# Substitutions in a minibinder against UPF0225 protein A7K98_10375

The binder covers a mixed surface of helices, strands and connecting loops on its target, UPF0225 protein A7K98_10375 from Enterobacterales. The binder is a helical miniprotein of 67 residues.

Target sequence: MSTEPCPCGSQQNYDHCCGRYISGTQIAPDAQSLMRSRYTAYQRGNVPWLIESWHQSQRSPGLEQLISANLSETQWLGLNVISHDYNNDSNEAFVTFFARYCEKNQTSAIYERSRFIREEQHWYYVDGVHLQAGRNDTCPCGSGRKYKKCCGQ

Starting design: NLAGYDPEEREMLEYIRAAEEVLRRKKEQYRRFGLDPEERAGNGWFMRQMARLAERYRRELARRRRQ

The two are predicted to dock like this:
Amino acid sequence: MSTEPCPCGSQQNYDHCCGRYISGTQIAPDAQSLMRSRYTAYQRGNVPWLIESWHQSQRSPGLEQLISANLSETQWLGLNVISHDYNNDSNEAFVTFFARYCEKNQTSAIYERSRFIREEQHWYYVDGVHLQAGRNDTCPCGSGRKYKKCCGQ
Amino acid sequence: NLAGYDPEEREMLEYIRAAEEVLRRKKEQYRRFGLDPEERAGNGWFMRQMARLAERYRRELARRRRQ
């Protein structure tokens, strides 16, 4: 039993948030929930979930080795989900997010608009397009500060 | 050519080949969307980790050949 907040930043406890999807007791109901669970899986080192939630068209030989190779060298610092583009009649959704991490004493971030597809009631991550924040933009991390004075330092 | 490689070395070679294929497909995807693949395809945490491990395997294979 965990009383800690879910790493995904939802303000819910892990067991009532991403833990439900990662354990398999519930199917993630939308792309945002799946994307949050993938972030949590990176943070917790859950490689099996990362592979299972990746669309089969994107899997390649050695994918497990690819994912697991340097997870322990990366410290995940937080996730902000910025938008979720979803049409109820569509099996396609997009989630824009900003995930901060530290690696070799360098802070960086994934800023991505990720594509998800739904097949047989399950959402899968497919791929994404990397984004770049402008220096004077409100920081994608959600702090309300300008990027150049926040994550862009 | 896998002749003369032990199972661990073959696994490294397979990983290198897979990593190169993933990058090639990503570049093609960016081109199809009208985006510059040289600027973007290698970006992001996942692509960087993939490239780093592949380079580490290349160096290890080269080291073993010198011995």

All structures and outcomes here are computed, and none has been checked by experiment. Each step makes one or more substitutions in the template, the best binder so far, and is compared with it.

## 1. R48S+R52H

Two arginines on binder helix 3 become serine and histidine. Their original contacts are unknown, because the starting design cannot be placed reliably on the target. The variant scores below the template and is dropped. Its placement is also uncertain, so no contact explains the decline.

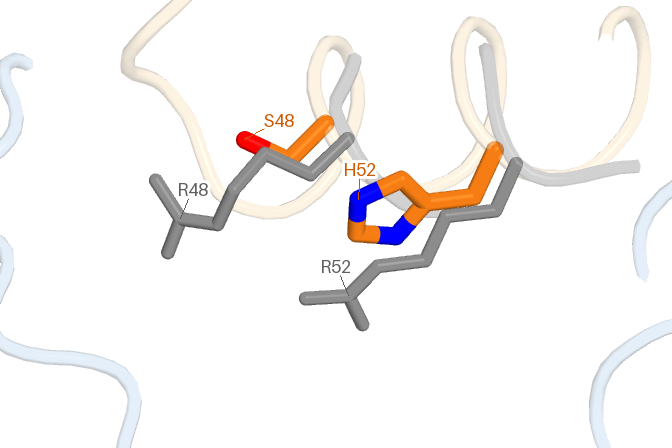
R48S+R52H, with the old binder laid onto the new pose, old side chains gray and new ones orange; target residues, blue in close-ups, are too distant to be drawn here. Throughout, dashed lines are the polar contacts of just the one model drawn; the discussion ignores those that don't recur across predictions.

## 2. R40S

Serine replaces Arg40 on binder helix 2, which has no assignable partner in the starting design. The score is about the same, and the template stays. Removing this long, charged side chain leaves the binding mode unresolved.

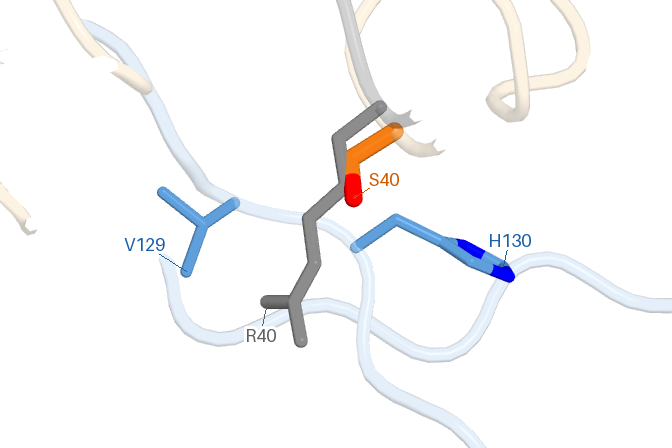
R40S, with target Val129 and His130.

## 3. R56M

Arg56 on binder helix 3, likewise without known contacts, becomes a nonpolar methionine. The variant scores level with the template and is not kept. It still has no dependable position on the target.

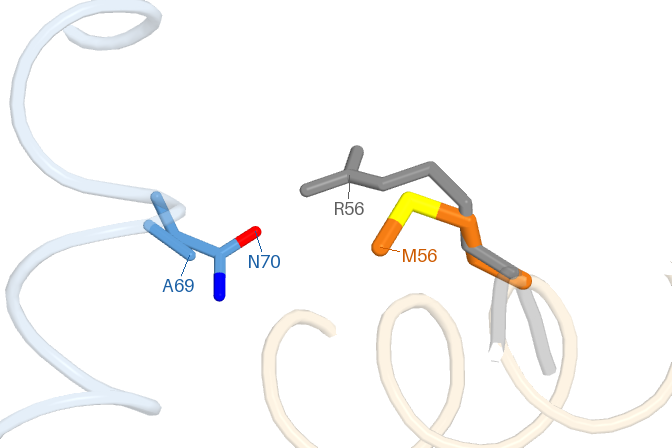
R56M, with target Ala69 and Asn70.

## 4. M50V

Met50 on binder helix 3, whose partners are also undefined, becomes valine. The modelled interaction gets stronger, and M50V enters the template. The binder now takes a well-defined pose, with its Val50 against target Leu66. A compact nonpolar side chain probably lets the helix approach this leucine where the longer methionine gets in the way.

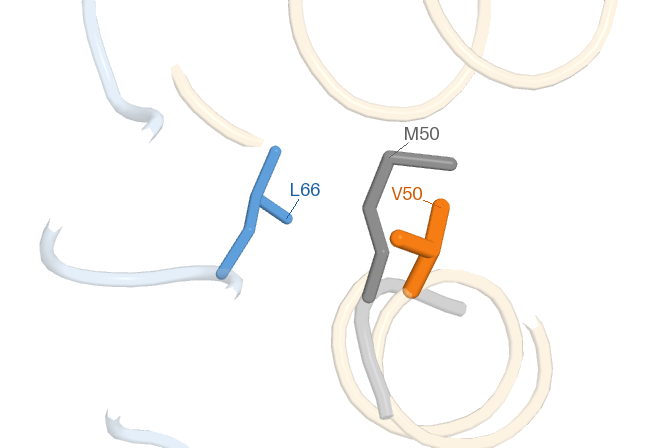
M50V, with target Leu66.

## 5. K26R+W45F

Lys26 on binder helix 1 hydrogen-bonds to the backbone of target Gly128. Trp45 on binder helix 3 lies against target Tyr42, Leu71, Thr74, Trp76, Tyr101 and Ile110, and hydrogen-bonds to the threonine. With arginine and phenylalanine in their places, the score hardly moves, and the template stands.

The pose shifts, and binder Arg26 bonds to the backbone of target Gln58. Binder Phe45 keeps target Tyr42, Trp76 and Ile110, while its backbone bonds to target Glu112. New hydrogen bonds from helix 1 to target Ser57 and Asp127 may offset the smaller ring's reduced packing.

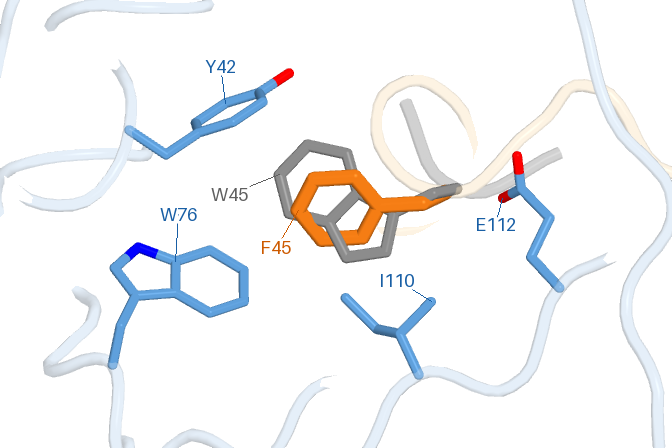
W45F, with the old binder laid onto the new pose, and target Tyr42, Trp76, Ile110 and Glu112.

## 6. V50A

Binder Val50, which rests on target Leu66, is shortened to alanine. The modelled interaction is essentially unchanged, and valine is retained. Alanine only grazes that leucine, but binder Leu53 now packs against it. Since valine and alanine perform alike, small size seems to matter more here than valine's particular contact.

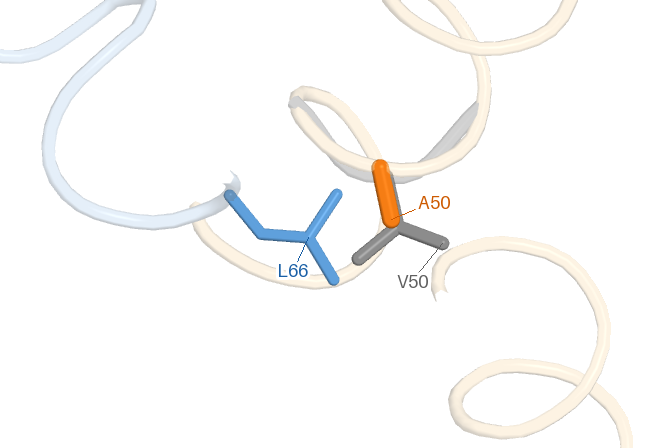
V50A, with target Leu66.

## 7. E39T

Threonine replaces Glu39 on binder helix 2, a residue with no consistent target contact. The variant is neither superior nor inferior by the score, so the template stays. Threonine finds no lasting partner either, which probably makes the lost charge unimportant.

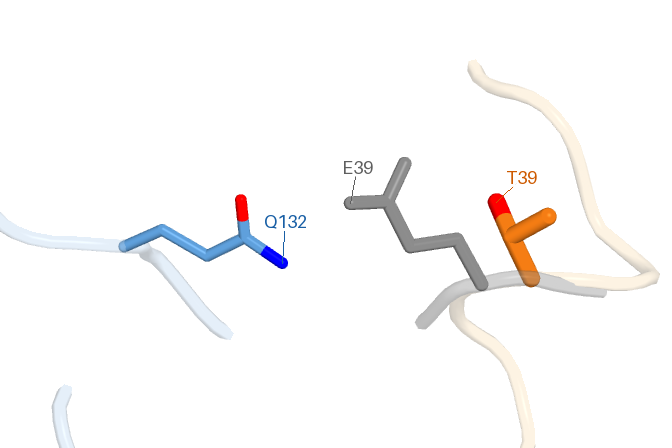
E39T, with target Gln132.

## 8. V22Y

Val22 on binder helix 1, in contact with target Leu66, becomes tyrosine. This variant scores above the template and replaces it. Tyrosine keeps the leucine contact while the pose shifts, bringing binder Leu53 onto target Ala69.

The gain comes although helix 1 loses hydrogen bonds to the backbone of target Gly128 and His130, and binder Arg56 approaches the like-charged target Lys104. The larger ring may fill the space beside the target's helix well enough to outweigh these costs.

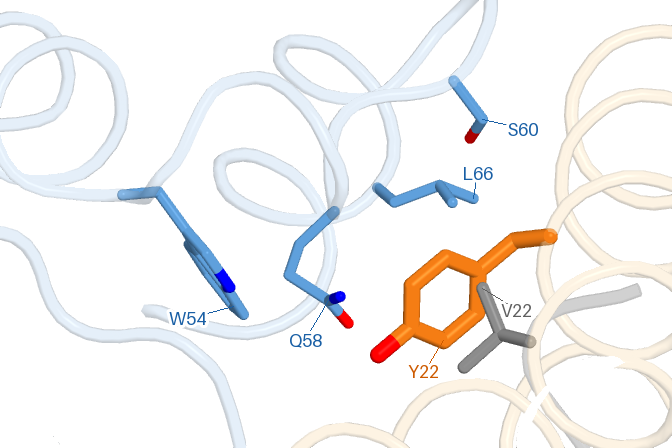
V22Y, with target Trp54, Gln58, Ser60 and Leu66.

## 9. G44D

Gly44, in the loop before binder helix 3, only brushes target Glu112. With aspartate there, the design is superior by the score, and G44D is carried forward. The aspartate makes marginal contact with target Asp127 and Gly128, and binder Tyr22 gains packing against target Leu63.

The local contacts do not explain the gain, since neighbouring carboxylates tend to repel. Replacing a flexible glycine may instead steady the loop and help seat the helices.

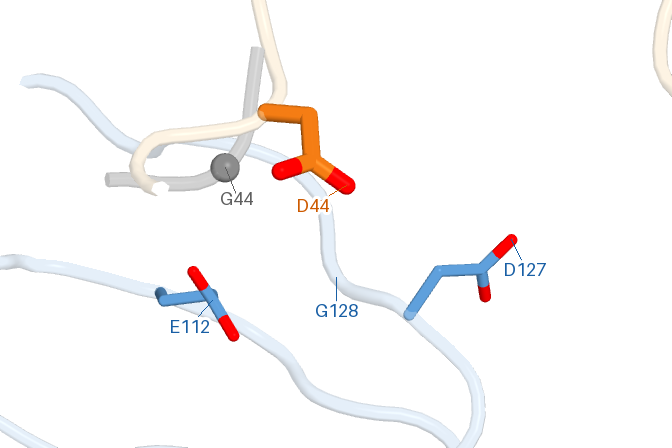
G44D, with target Glu112, Asp127 and Gly128.

## 10. E11D

Glu11 on binder helix 1, whose backbone hydrogen-bonds to target Gln65, becomes the shorter aspartate. The two designs score alike, and the template is kept. That bond disappears, as does the contact of binder Ala18 with target Gly62. A new salt bridge between binder Arg40 and target Asp127 may compensate.

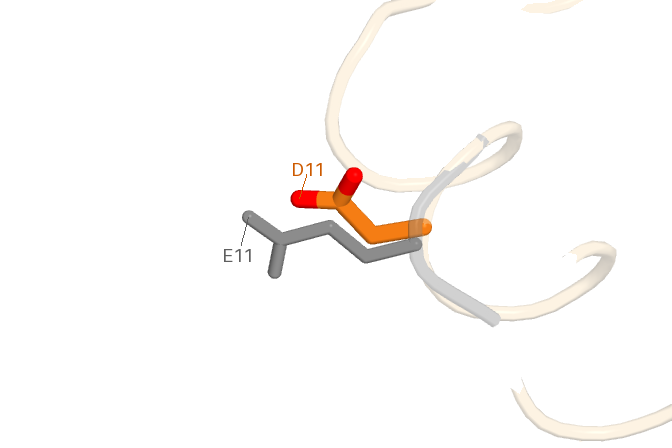
E11D, with no target residue near enough to be drawn.

## 11. Y30H+R52Y

Tyr30 on binder helix 1 lightly touches target Asp127, and Arg52 on binder helix 3 forms a salt bridge with target Glu103. When they become histidine and tyrosine, the modelled interaction gets weaker, and both substitutions are dropped.

Binder His30 has no stable contact, and binder Tyr52 hydrogen-bonds to target Lys104 in place of the salt bridge. Binder Tyr22 also leaves target Leu63. The lost charge pair is a plausible cause, but neither substitution is tested alone.

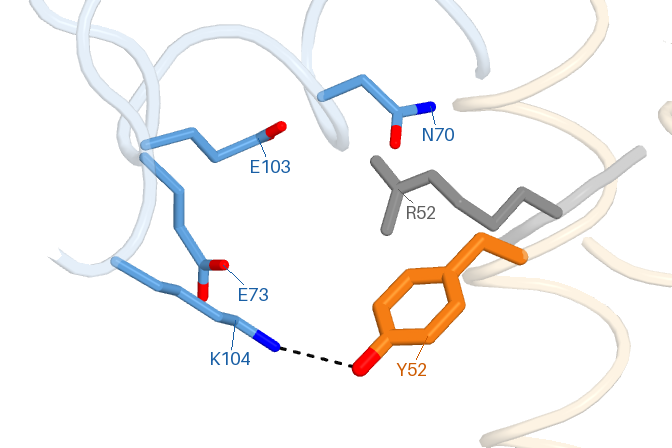
R52Y, with target Asn70, Glu73, Glu103 and Lys104.

## 12. R40G

Binder Arg40, now in glancing contact with target Asp127 and Val129, becomes glycine. The result is inferior by the score, so arginine stays. Glycine holds no target contact. Binder Gln29 loses its hydrogen bonds to target Ser57 and Gln58, and binder Trp45 loses its bond to target Tyr101, although binder Arg48 picks up target Tyr101 and Glu103.

Glycine may loosen helix 2, and it removes a positive charge near an acidic residue. Serine's neutrality in step 2 is compatible with this, as that design has no settled interface to disturb.

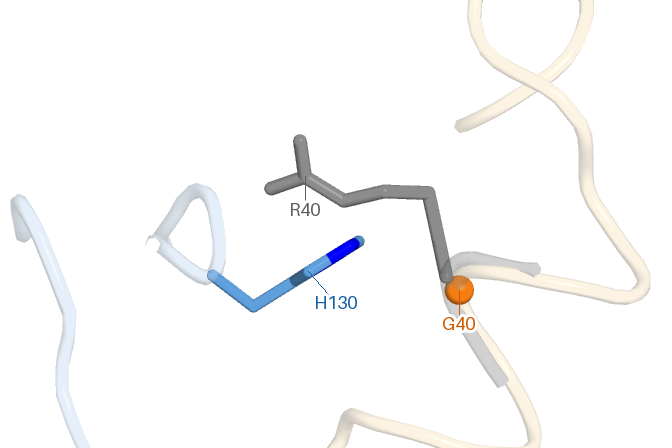
R40G, with the old binder laid onto the new pose, and target His130.

## 13. R48L

Leucine replaces Arg48 on binder helix 3, which has no persistent partner in the template. The modelled interaction holds steady, and the substitution is not adopted. Leucine does not engage the target either, while binder Arg40 gains a salt bridge to target Asp127. The substituted position appears peripheral.

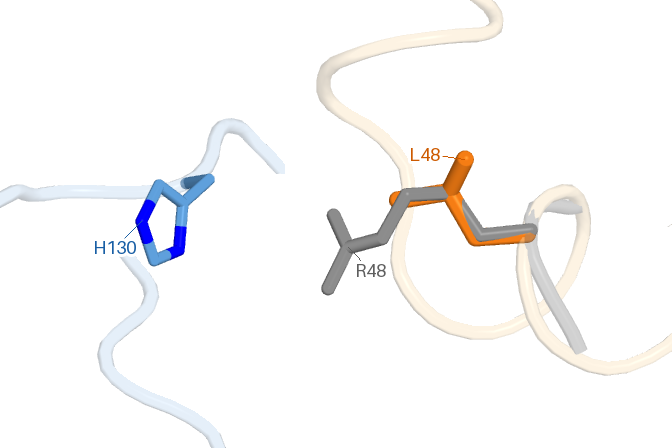
R48L, with target His130.

## 14. Y15M+Q29T

Two residues on binder helix 1 become methionine and threonine. Binder Tyr15 lies along target Gln65, Leu66 and Ala69 and hydrogen-bonds to target Asn70, while binder Gln29 bonds to target Gln58 and the backbone of target Ser57. The pair scores below the template and is discarded.

In a shifted pose, binder Met15 keeps only target Gln65 and Leu66, and binder Thr29 bonds to target Asp127 instead. Methionine lacks tyrosine's ring and hydroxyl, and threonine lacks glutamine's reach, so either could account for the loss.

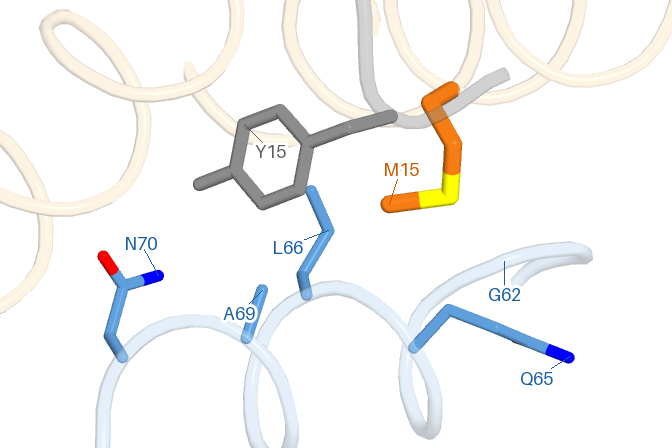
Y15M, with target Gly62, Gln65, Leu66, Ala69 and Asn70.

## 15. E14N

Glu14 on binder helix 1, at the edge of target Gln65, becomes asparagine. No appreciable change in score follows, and the template remains. Asparagine makes the same faint contact, suggesting that the negative charge contributes little.

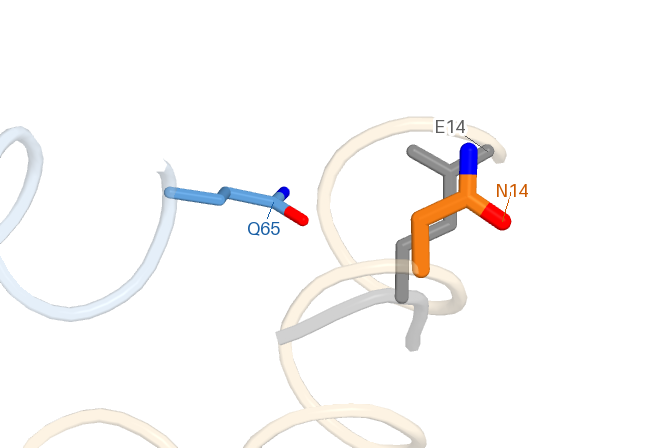
E14N, with target Gln65.

## 16. A19S

Ala19 on binder helix 1 just reaches target Leu66. Serine in its place scores on a par with the template and is not kept. It touches the leucine just as lightly, probably because it is similarly small. Binder Lys26 gains packing against target Gln58, and binder Tyr30 a hydrogen bond to target Asp127, without evident benefit.

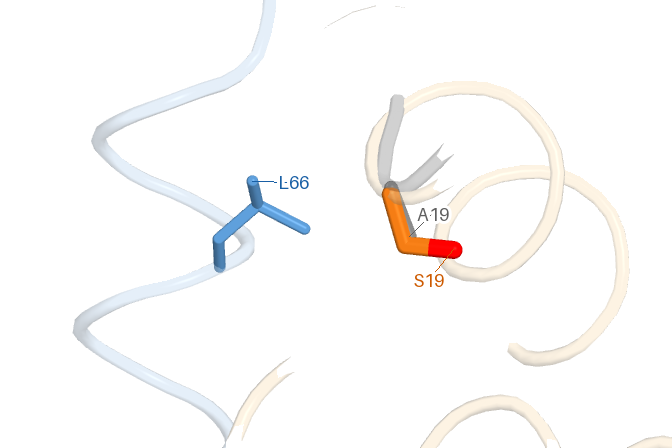
A19S, with target Leu66.

## 17. Y22L

Binder Tyr22, which sits against target Leu63 and Leu66, becomes leucine. The modelled interaction gets much weaker, and tyrosine stays. The new side chain leaves both partners and merely skims target Gln58 and Ser60. The pose shifts, and binder Tyr15 loses target Ala69 and Asn70.

Tyrosine thus scores above both valine and leucine. Hydrophobicity alone seems insufficient, and the ring's length and flat shape probably help position helix 1.

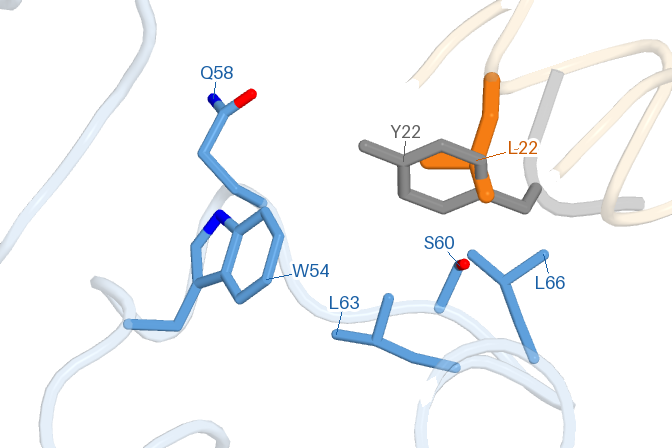
Y22L, with target Trp54, Gln58, Ser60, Leu63 and Leu66.

## 18. A18I+F33Q

On binder helix 1, Ala18 contacts target Gly62 and Leu66, whereas binder Phe33 has no regular target partner. With isoleucine and glutamine at these positions, the design is superior by the score and becomes the template.

Binder Ile18 adds target Gln65 to alanine's contacts, and binder Gln33 stays off the interface. Binder Tyr30 and Arg40 both bond to target Asp127. In exchange, binder Glu11 and Tyr15 lose target Gln65, and binder Tyr22 loses target Leu63. Isoleucine may cover the target's helix more fully, and glutamine may better suit a position outside the interface, but their effects cannot be separated.

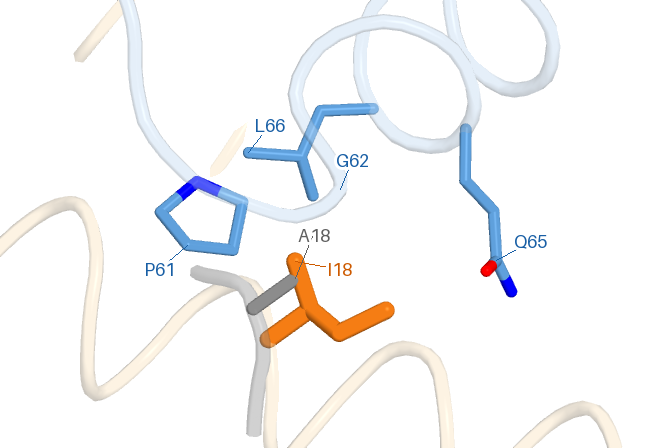
A18I, with target Pro61, Gly62, Gln65 and Leu66.

## The best design and what the target favors

The best design carries A18I+V22Y+F33Q+G44D+M50V. It scores far above the starting design, and its interface is predicted with confidence.

Final design: NLAGYDPEEREMLEYIRIAEEYLRRKKEQYRRQGLDPEERAGNDWFMRQVARLAERYRRELARRRRQ

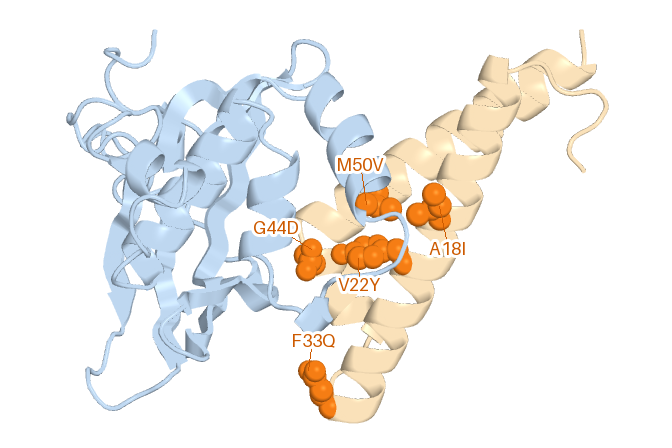
The whole final complex, with the target pale blue, the binder pale orange and side chains that differ from the start as orange spheres.

The predictions favor a nonpolar cluster around target Leu66, built from binder Tyr15, Ile18, Tyr22, Phe46 and Val50. Single substitutions support tyrosine at binder position 22 and a small side chain, valine or alanine, at position 50. Binder Phe46, which is never varied, also reaches target Trp54, Leu63 and Ile67. Binder Trp45 covers a second patch at target Tyr42, Trp76, Tyr101 and Ile110, where phenylalanine is tolerated alongside K26R.

Around this core, the favored design places complementary polar groups. Binder Lys26 and Gln29 hydrogen-bond to target Gln58, binder Tyr30 to target Asp127, and binder Gln49 to target Glu103. Binder Arg40, Arg52 and Arg56 pair with target Asp127, Glu103 and Glu73, respectively. Aspartate is preferred to glycine at binder position 44, while binder positions 11, 14, 19, 39 and 48 tolerate the single substitutions tried.

In the binder, the predictions disfavor methionine at 50, glycine at 40 and, most sharply, leucine at 22. They also argue against Y15M+Q29T and Y30H+R52Y, paired substitutions that give up the template's polar links to target Ser57, Gln58, Asn70 or Glu103.